# Minibinder design against a Photobacterium DNA-binding protein

The binder covers a mostly helical surface of a DNA-binding protein from Photobacterium. Aromatic and other nonpolar side chains form two broad patches there, with acidic and basic residues around them. The binder is a 78-residue miniprotein of three helices. Every structure and outcome here is computed, and none comes from measurement.

Target sequence, possibly one domain of the protein: MSEQLIIPPSYMSAKGVADLFGMTEGAVKKMCQRGELPTKPRRNGQRTWFINMHALHAHAVEQVENADEEWLGWKDRFEGFK

Starting binder: SYVEALMRLAEAVFKGGGSSAKALKRLARLFRFEIRILKFVLKSGEVSDKSRRKIERRIRDMQEVLDIIEERIKELEQ

Here is the predicted structure of the unmutated complex.
């Protein structure tokens, strides 16, 4: 089912994500290496990371909808940051 | 996930009293990433009006915190 006016492919390369978000490819690759992004398993000596864009989108929405009170606690701590 | 990494790094920064420019820079990068993915969600996501307002507030709040983090980095690197 189509969910948006602009629908990205199900997977994007690390370079594609970097270009989309105005980041360096190196930064995106490091996030993939650390397991911080939902990636397709790499196979057969594959060097290229592919990010599951559906999973990334859903996770971002879920985190805002379900963790808002936790974020508010953090914001207060940072605003008092010395 | 990147959110879990953000939460762990923020806790480490608080434990260290914000004394590590390296940790603060890593944290700032994670803040920028979340802001960017949330903006992307607003443009391409199917979200309710309630969720949209929450996301917009989160972006604003995160930008304010990012500014604080970046100022702290400048102080440490003087």
């Amino acid at each position: 089912m189509s969910e948006q006016l602009i629908i990205p492919p199900s997977y994007m390369s690390a370079k594609g994500v970097a270009d989309l978000f105005g980041m360096t490819e190196g930064a995106v690759k490091k996030m993939c290496q650390r397991g911080e992004l939902p990636t397709k398993p790499r196979r057969n000596g594959q060097r290229t990371w592919f990010i599951n864009m559906h999973a990334l989108h859903a996770h971002a929405v879920e985190q805002v909808e379900n963790a808002d009170e936790e974020w508010l606690g953090w914001k207060d701590r940072f605003e008092g940051f010395k | 996930s990147y959110v879990e990494a953000l939460m762990r790094l923020a806790e480490a920064v608080f434990k260290g009293g914000g004394s590590s420019a390296k940790a603060l820079k890593r944290l700032a990068r994670l803040f920028r990433f979340e802001i960017r993915i949330l903006k992307f969600v607003l443009k391409s996501g199917e979200v309710s009006d309630k969720s949209r307002r929450k996301i917009e507030r989160r972006i604003r709040d995160m930008q304010e915190v990012l500014d604080i983090i970046e100022e702290r980095i400048k102080e440490l690197e003087q």

Each design makes a few swaps in the incumbent, the best binder so far, and is compared with it. Swaps made together share the outcome, so explanations are inferences.

Design 1. The predicted effect of Ile37Trp and Ser44Thr on binding is strongly detrimental. Both sit in helix 2, where Ile37 nestles against target Phe21, Leu56 and Ala60, and Ser44 only grazes the target. The variant cannot be placed reliably, so its contacts are unknown, but tryptophan is plausibly too large for the space isoleucine fills. The starting binder remains the incumbent.

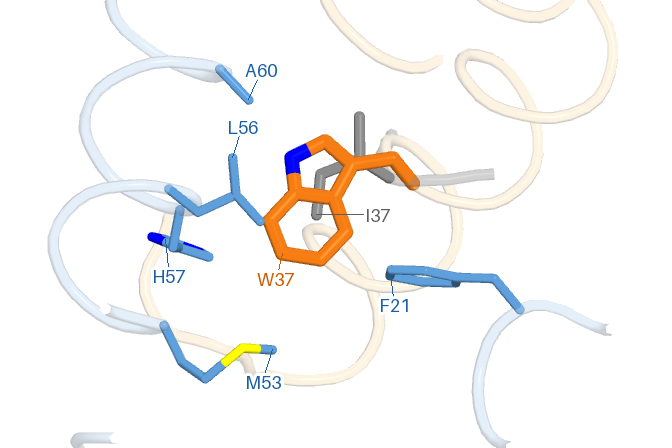
Ile37Trp near target Phe21, Leu56 and Ala60, with the old side chain gray, the new one orange and target residues blue. Here and below, any dashes link polar atoms that lie close in one sampled model; the discussion ignores those that don't recur across predictions.

Design 2. Under Leu6Met and Ser51Thr, predicted affinity hardly moves. In helix 1, methionine lies against target Trp74 as leucine does. In helix 3, threonine keeps serine's hydrogen bond to target Glu65 and adds some packing. Both swaps preserve the local chemistry, and neither is kept.

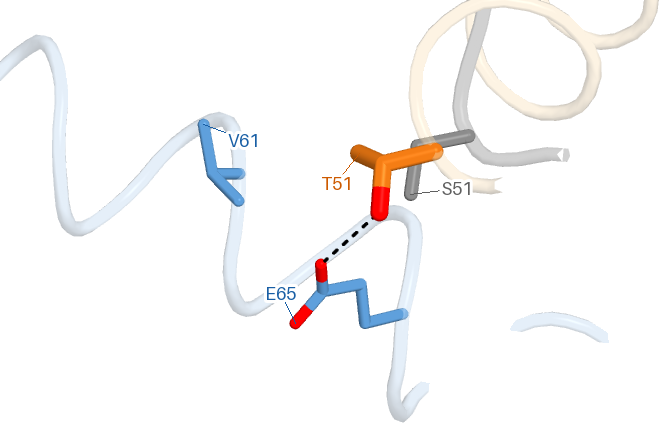
Ser51Thr with target Val61 and Glu65.

Design 3. With Phe14Pro and Phe40Trp, the modelled association seems to hold. Proline in helix 1 gives up most of Phe14's contact with target Arg77, Phe78 and Phe81. Tryptophan in helix 2 still covers target Pro8, Leu20 and Phe21, and extends to Met53, Leu56 and His57. A gain at one site may offset a loss at the other. The incumbent stays.

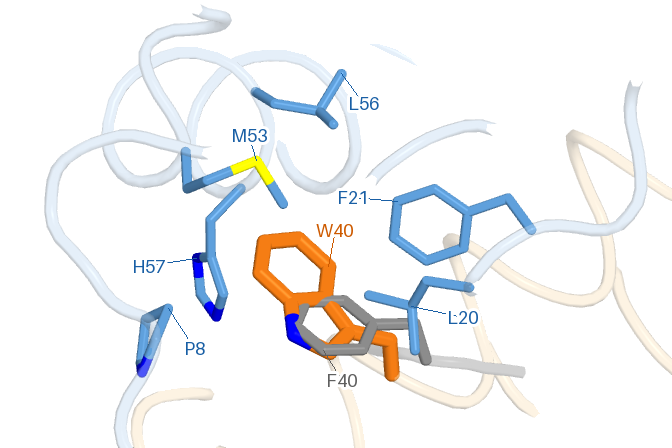
Phe40Trp among target Pro8, Leu20, Phe21, Met53, Leu56 and His57.

Design 4. Ala5Gly with Phe40Ile appears detrimental to predicted binding. Glycine nearly loses alanine's contact with target Glu36 and may loosen helix 1. Isoleucine retains target Leu20 and Phe21 but falls short of Pro8, which suggests that position 40 benefits from a ring's reach. Both swaps are dropped.

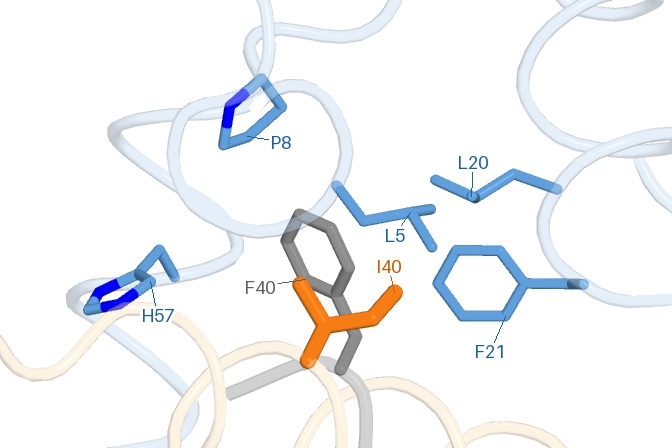
Phe40Ile near target Pro8, Leu20 and Phe21.

Design 5. The expectation is that Met7Arg, Ile37Val and Phe40His strengthen binding. Arginine in helix 1 keeps methionine's packing against target Glu70 and Trp74, adding a salt bridge to Glu70 and a hydrogen bond to Gln63. Valine touches the same residues as isoleucine. Histidine preserves the ring contacts at position 40 and also hydrogen bonds to target His57. Adding polar bonds while retaining packing is the likely benefit, and this design becomes the incumbent.

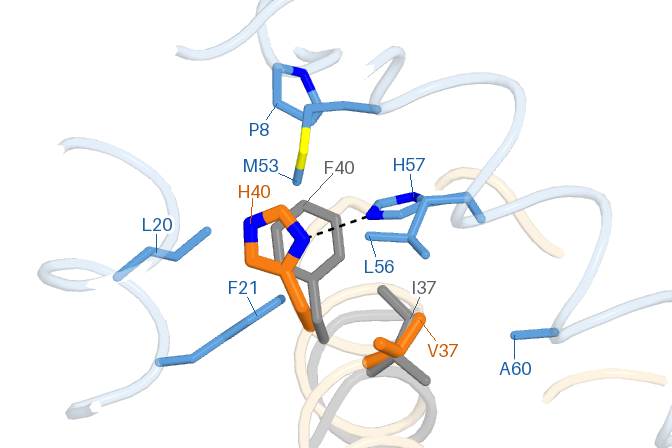
Phe40His and Ile37Val with target Leu20, Phe21, Leu56, His57 and Ala60.

Design 6. The computed effect of Val37Ser and Ile69Pro on binding is severely detrimental. Serine, small and polar, only skims the nonpolar site that valine fills at target Phe21, Leu56 and Ala60. Proline loses Ile69's contact with target Phe78 and probably distorts helix 3. The binder's N-terminus also loses backbone hydrogen bonds to target Gly35 and Glu36. Design 5 stays in place.

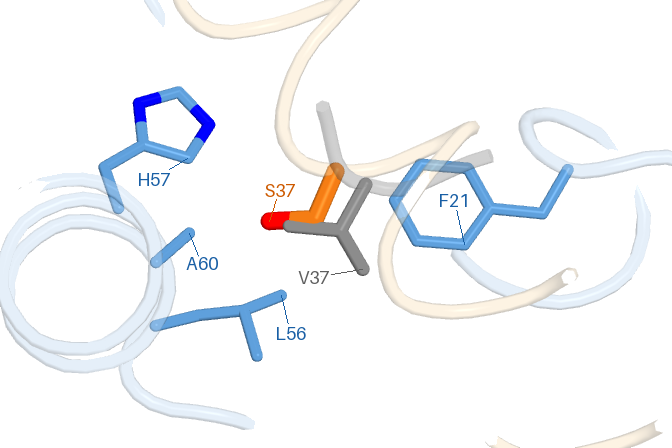
Val37Ser facing target Phe21, Leu56, His57 and Ala60.

Design 7. Under Glu11Met and Phe33Met, predicted affinity moves downward. Position 11 in helix 1 goes from marginal contact to nothing steady. Phe33 in helix 2 spans target Phe21, Met23, Met31, Leu37 and Leu56, whereas methionine reaches only the first two. A slender chain seems a poor substitute for a broad ring here, and the pair is discarded.

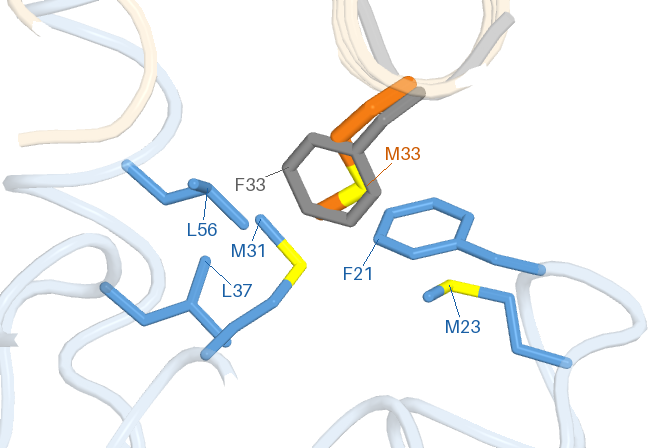
Phe33Met among target Phe21, Met23, Met31, Leu37 and Leu56.

Design 8. With Gly17Ala and Arg58Lys, the modelled association seems to deteriorate. Position 17, in the loop after helix 1, loses a faint contact with target Phe81. In helix 3, lysine still lies against target Val64 and Trp71, but lacks arginine's salt bridge to Asp68 and hydrogen bond to the Val64 backbone. Positive charge alone apparently cannot replace the forked guanidinium group. The incumbent is unchanged.

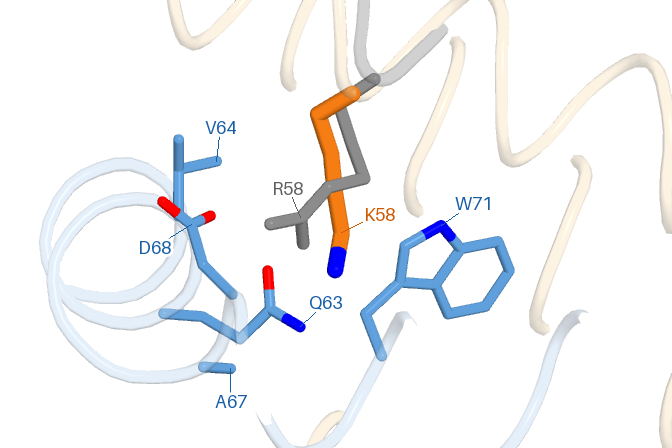
Arg58Lys with target Val64, Asp68 and Trp71.

Design 9. Glu34Leu with Ser51Thr appears inconsequential for predicted binding. Glu34 in helix 2 just brushes target Gln63, while leucine settles against both Ala60 and Gln63. Threonine again keeps the bond to target Glu65. The contacts do not explain why the added packing brings no clear gain. Neither swap is retained.

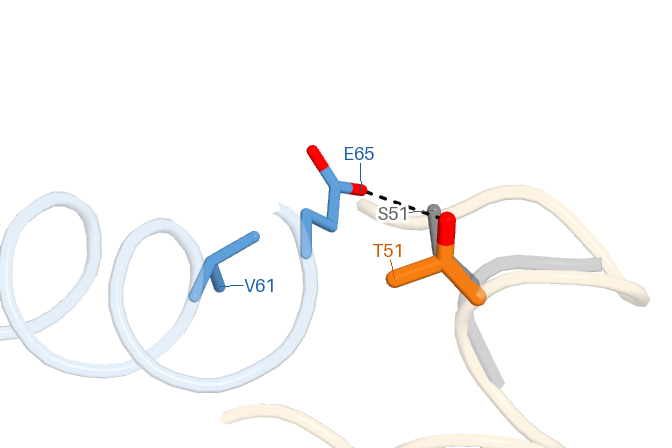
Ser51Thr beside target Glu65 and Val61.

Design 10. The prediction is that Phe33Gln and Ile68Ala weaken binding. Polar glutamine keeps only target Met23 from the hydrophobic cluster around Phe33. In helix 3, alanine is too short to maintain isoleucine's packing against target Phe78, Glu79 and Lys82. Both swaps remove nonpolar contact, a likely cause of the decline, and Design 5 remains the incumbent.

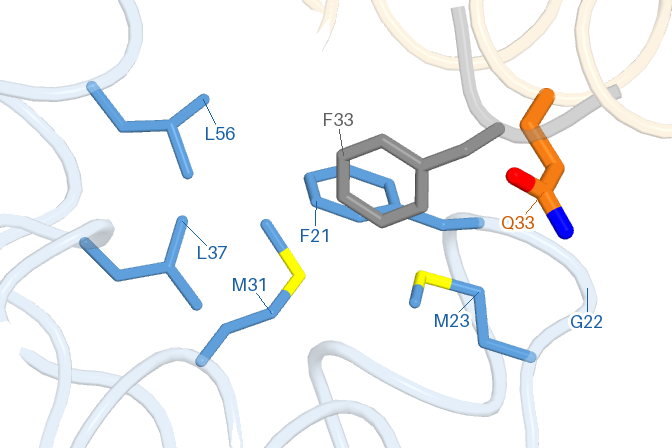
Phe33Gln near target Phe21, Met23, Met31, Leu37 and Leu56.

Design 11. The predicted effect of Val13Met and Val41Ile on binding is detrimental. Methionine in helix 1 adds target Phe78 to valine's contact with Phe81. Isoleucine in helix 2 meets target His57 and Val61, just as valine does. These contacts offer no explanation for the decline, and the swaps are set aside.

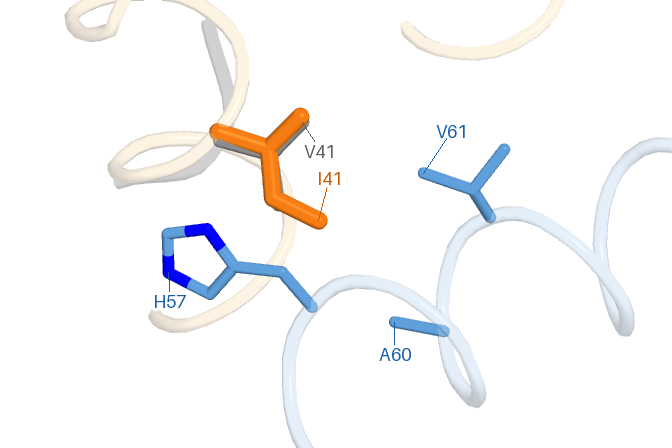
Val41Ile with target His57, Ala60 and Val61.

Design 12. Under Arg36Trp and His40Lys, computed affinity moves sharply downward. Tryptophan in helix 2 lies against target Leu20, Phe21 and Met53, but forfeits arginine's hydrogen bond to the Phe21 backbone. Lysine loses both histidine's ring packing and its bond to target His57. A flexible, charged chain probably suits this largely nonpolar site badly. The incumbent stands.

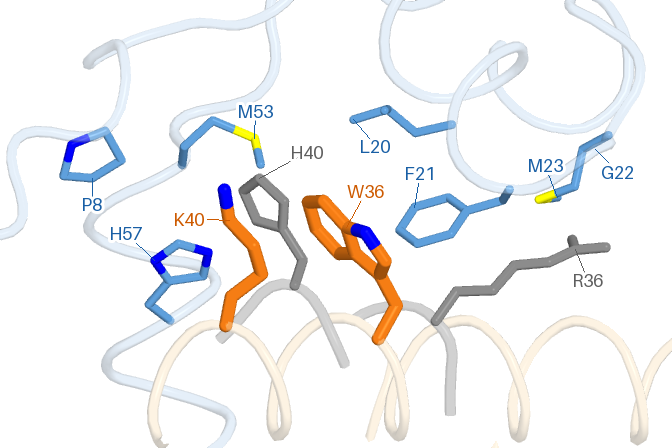
His40Lys and Arg36Trp near target Leu20, Phe21, Met53 and His57.

Design 13. With Arg7Lys, Arg58Ala and Ile68Leu, the modelled association seems to deteriorate greatly. No dependable arrangement of the complex emerges, so the new contacts are unknown. The swaps replace the arginines that pair with target Glu70 and Asp68, and reshape a side chain resting on target Phe78. Alanine cannot form Arg58's polar bonds, a plausible part of the cost. None is carried forward.

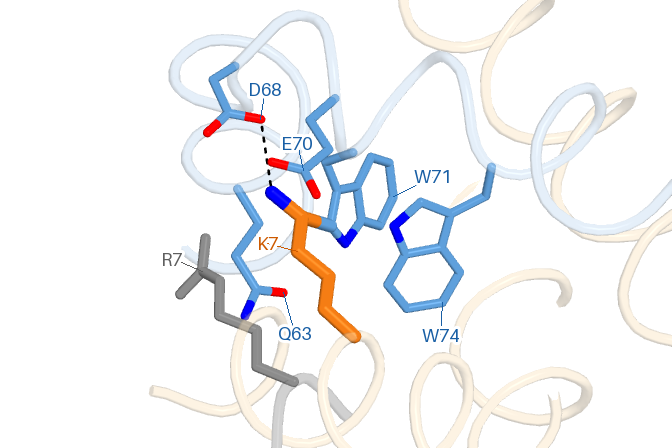
Arg7Lys near target Gln63, Glu70 and Trp74.

Design 14. Phe14Leu with Gly18Met appears beneficial to predicted binding. Leucine keeps phenylalanine's contacts with target Trp74, Arg77 and Phe78, and also meets Phe81. In the following loop, glycine offers almost no contact, whereas methionine lies across target Phe78 and Phe81. Fuller coverage of this aromatic patch seems to outweigh the loss of two salt bridges from helix 3. This design becomes the incumbent.

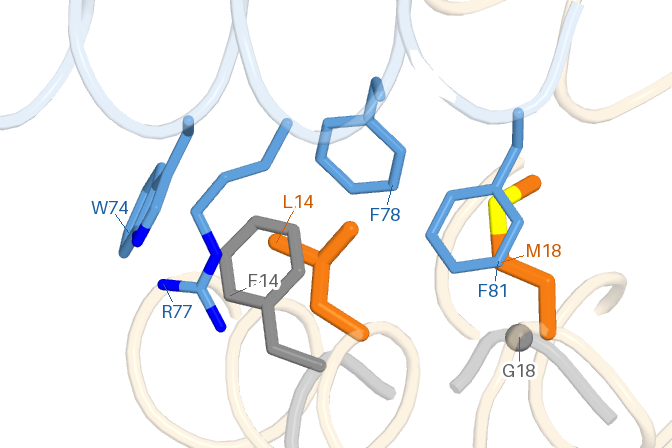
Phe14Leu and Gly18Met with target Trp74, Arg77, Phe78 and Phe81.

Design 15. The expectation is that Ala10Gln and Ser44Met strengthen binding. Glutamine in helix 1 touches target Trp74 and Phe78, as alanine does, and methionine, like serine, only grazes target His57. The longer glutamine may cover the rings more fully, but the contacts do not establish a cause. Both swaps enter the incumbent.

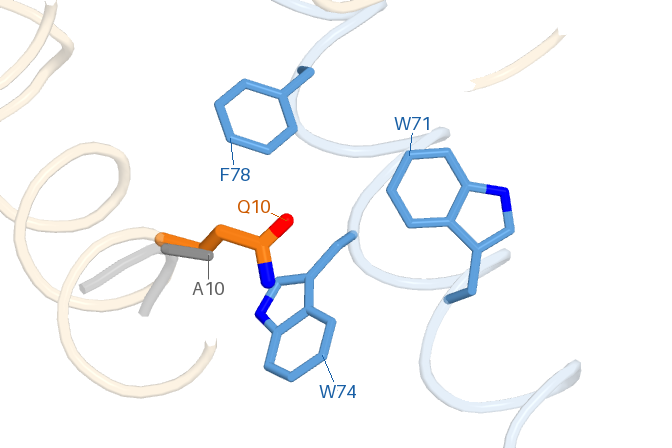
Ala10Gln beside target Trp71, Trp74 and Phe78.

Design 16. The computed effect of Arg29Phe and Glu34His on binding is favorable. Both lie in helix 2. Arg29 has no stable partner, while phenylalanine rests on target Met23, Ala27 and Met31, extending the nonpolar contact beside binder Phe33. Histidine turns glutamate's marginal contact with target Ala60 into packing and hydrogen bonds to Gln63. Two underused positions now engage the target, and the design takes over as incumbent.

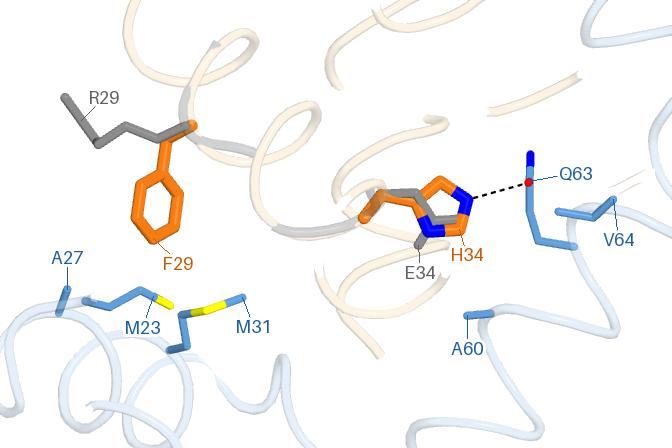
Glu34His and Arg29Phe with target Met23, Ala27, Met31, Ala60 and Gln63.

Design 17. Under Lys15Asp, Asp49Gly and Ser51Thr, predicted affinity stays about level. Aspartate in helix 1 forms a salt bridge with target Arg77, which lysine only brushes. However, binder Glu11 loses its own bridge to Arg77 and its hydrogen bond to target Trp74, so one acid may simply displace another. Position 49 in helix 3 makes no steady contact either way, and threonine behaves as before. Design 16 is retained.

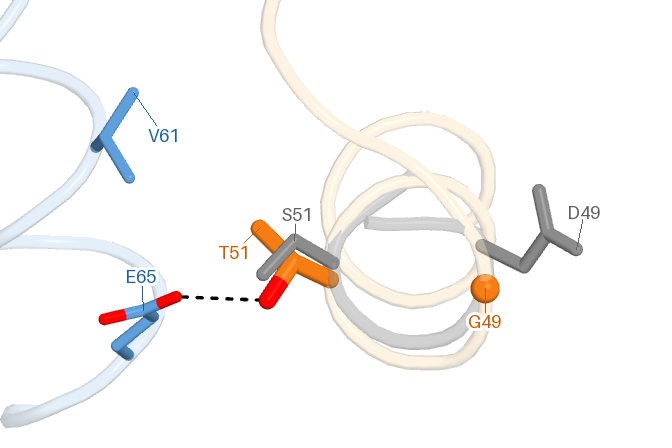
Ser51Thr and Asp49Gly, shown with target Val61 and Glu65.

Design 18. With Val3Leu and Ser51Thr, the modelled association seems to hold. Leucine near the start of helix 1 meets target His59 and Gln63, the same partners as valine, and threonine keeps the bond to target Glu65. The extra bulk finds no new partner, and the incumbent stays.

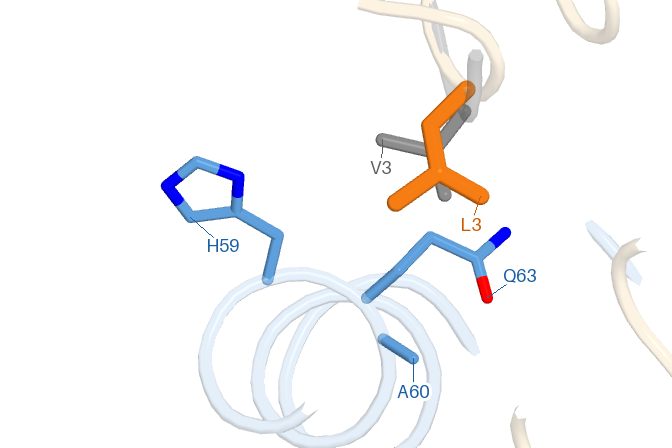
Val3Leu with target His59, Ala60 and Gln63.

## The resulting binder

Design 16 is the best overall, with a confidently modelled interface and far better predicted binding than the start. It carries Met7Arg, Ala10Gln, Phe14Leu, Gly18Met, Arg29Phe, Glu34His, Ile37Val, Phe40His and Ser44Met.

Final binder: SYVEALRRLQEAVLKGGMSSAKALKRLAFLFRFHIRVLKHVLKMGEVSDKSRRKIERRIRDMQEVLDIIEERIKELEQ

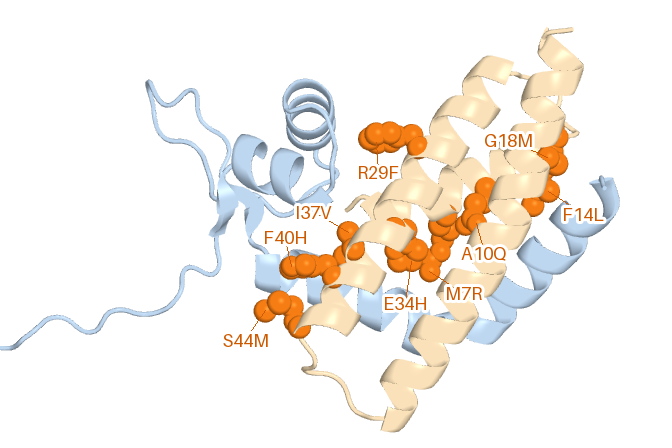
The whole final complex, with the target pale blue, the binder pale orange and side chains that differ from the start as orange spheres.

## What the target wants

The predictions favor close coverage of both nonpolar patches, although no swap is tested alone. On the patch around target Phe21, Met31 and Leu56, binder helix 2 does best with phenylalanine at 29 and 33 and a modest branched side chain at 37. Position 40 suits a ring, with histidine also bonding to target His57. On the aromatic patch of target Trp71, Trp74, Phe78 and Phe81, the favored binder uses Gln10, Leu14 and Met18, supported by Val65 and Ile69.

Around these patches, the predictions favor side chains that both pack and make polar bonds. Binder Arg7 pairs with target Glu70, binder Arg58 with target Asp68, binder His34 with target Gln63, and binder Arg36 with the backbone of target Phe21. Serine and threonine appear interchangeable at binder position 51.

Changes to avoid, judging by the designs predicted to bind less well, are tryptophan or serine at binder position 37, loss of the ring at 33 or 40, replacement of Arg36 or Arg58, and alanine at 68 or proline at 69. Extra bulk or a new salt bridge offers little predicted benefit when it merely repeats or displaces an existing contact.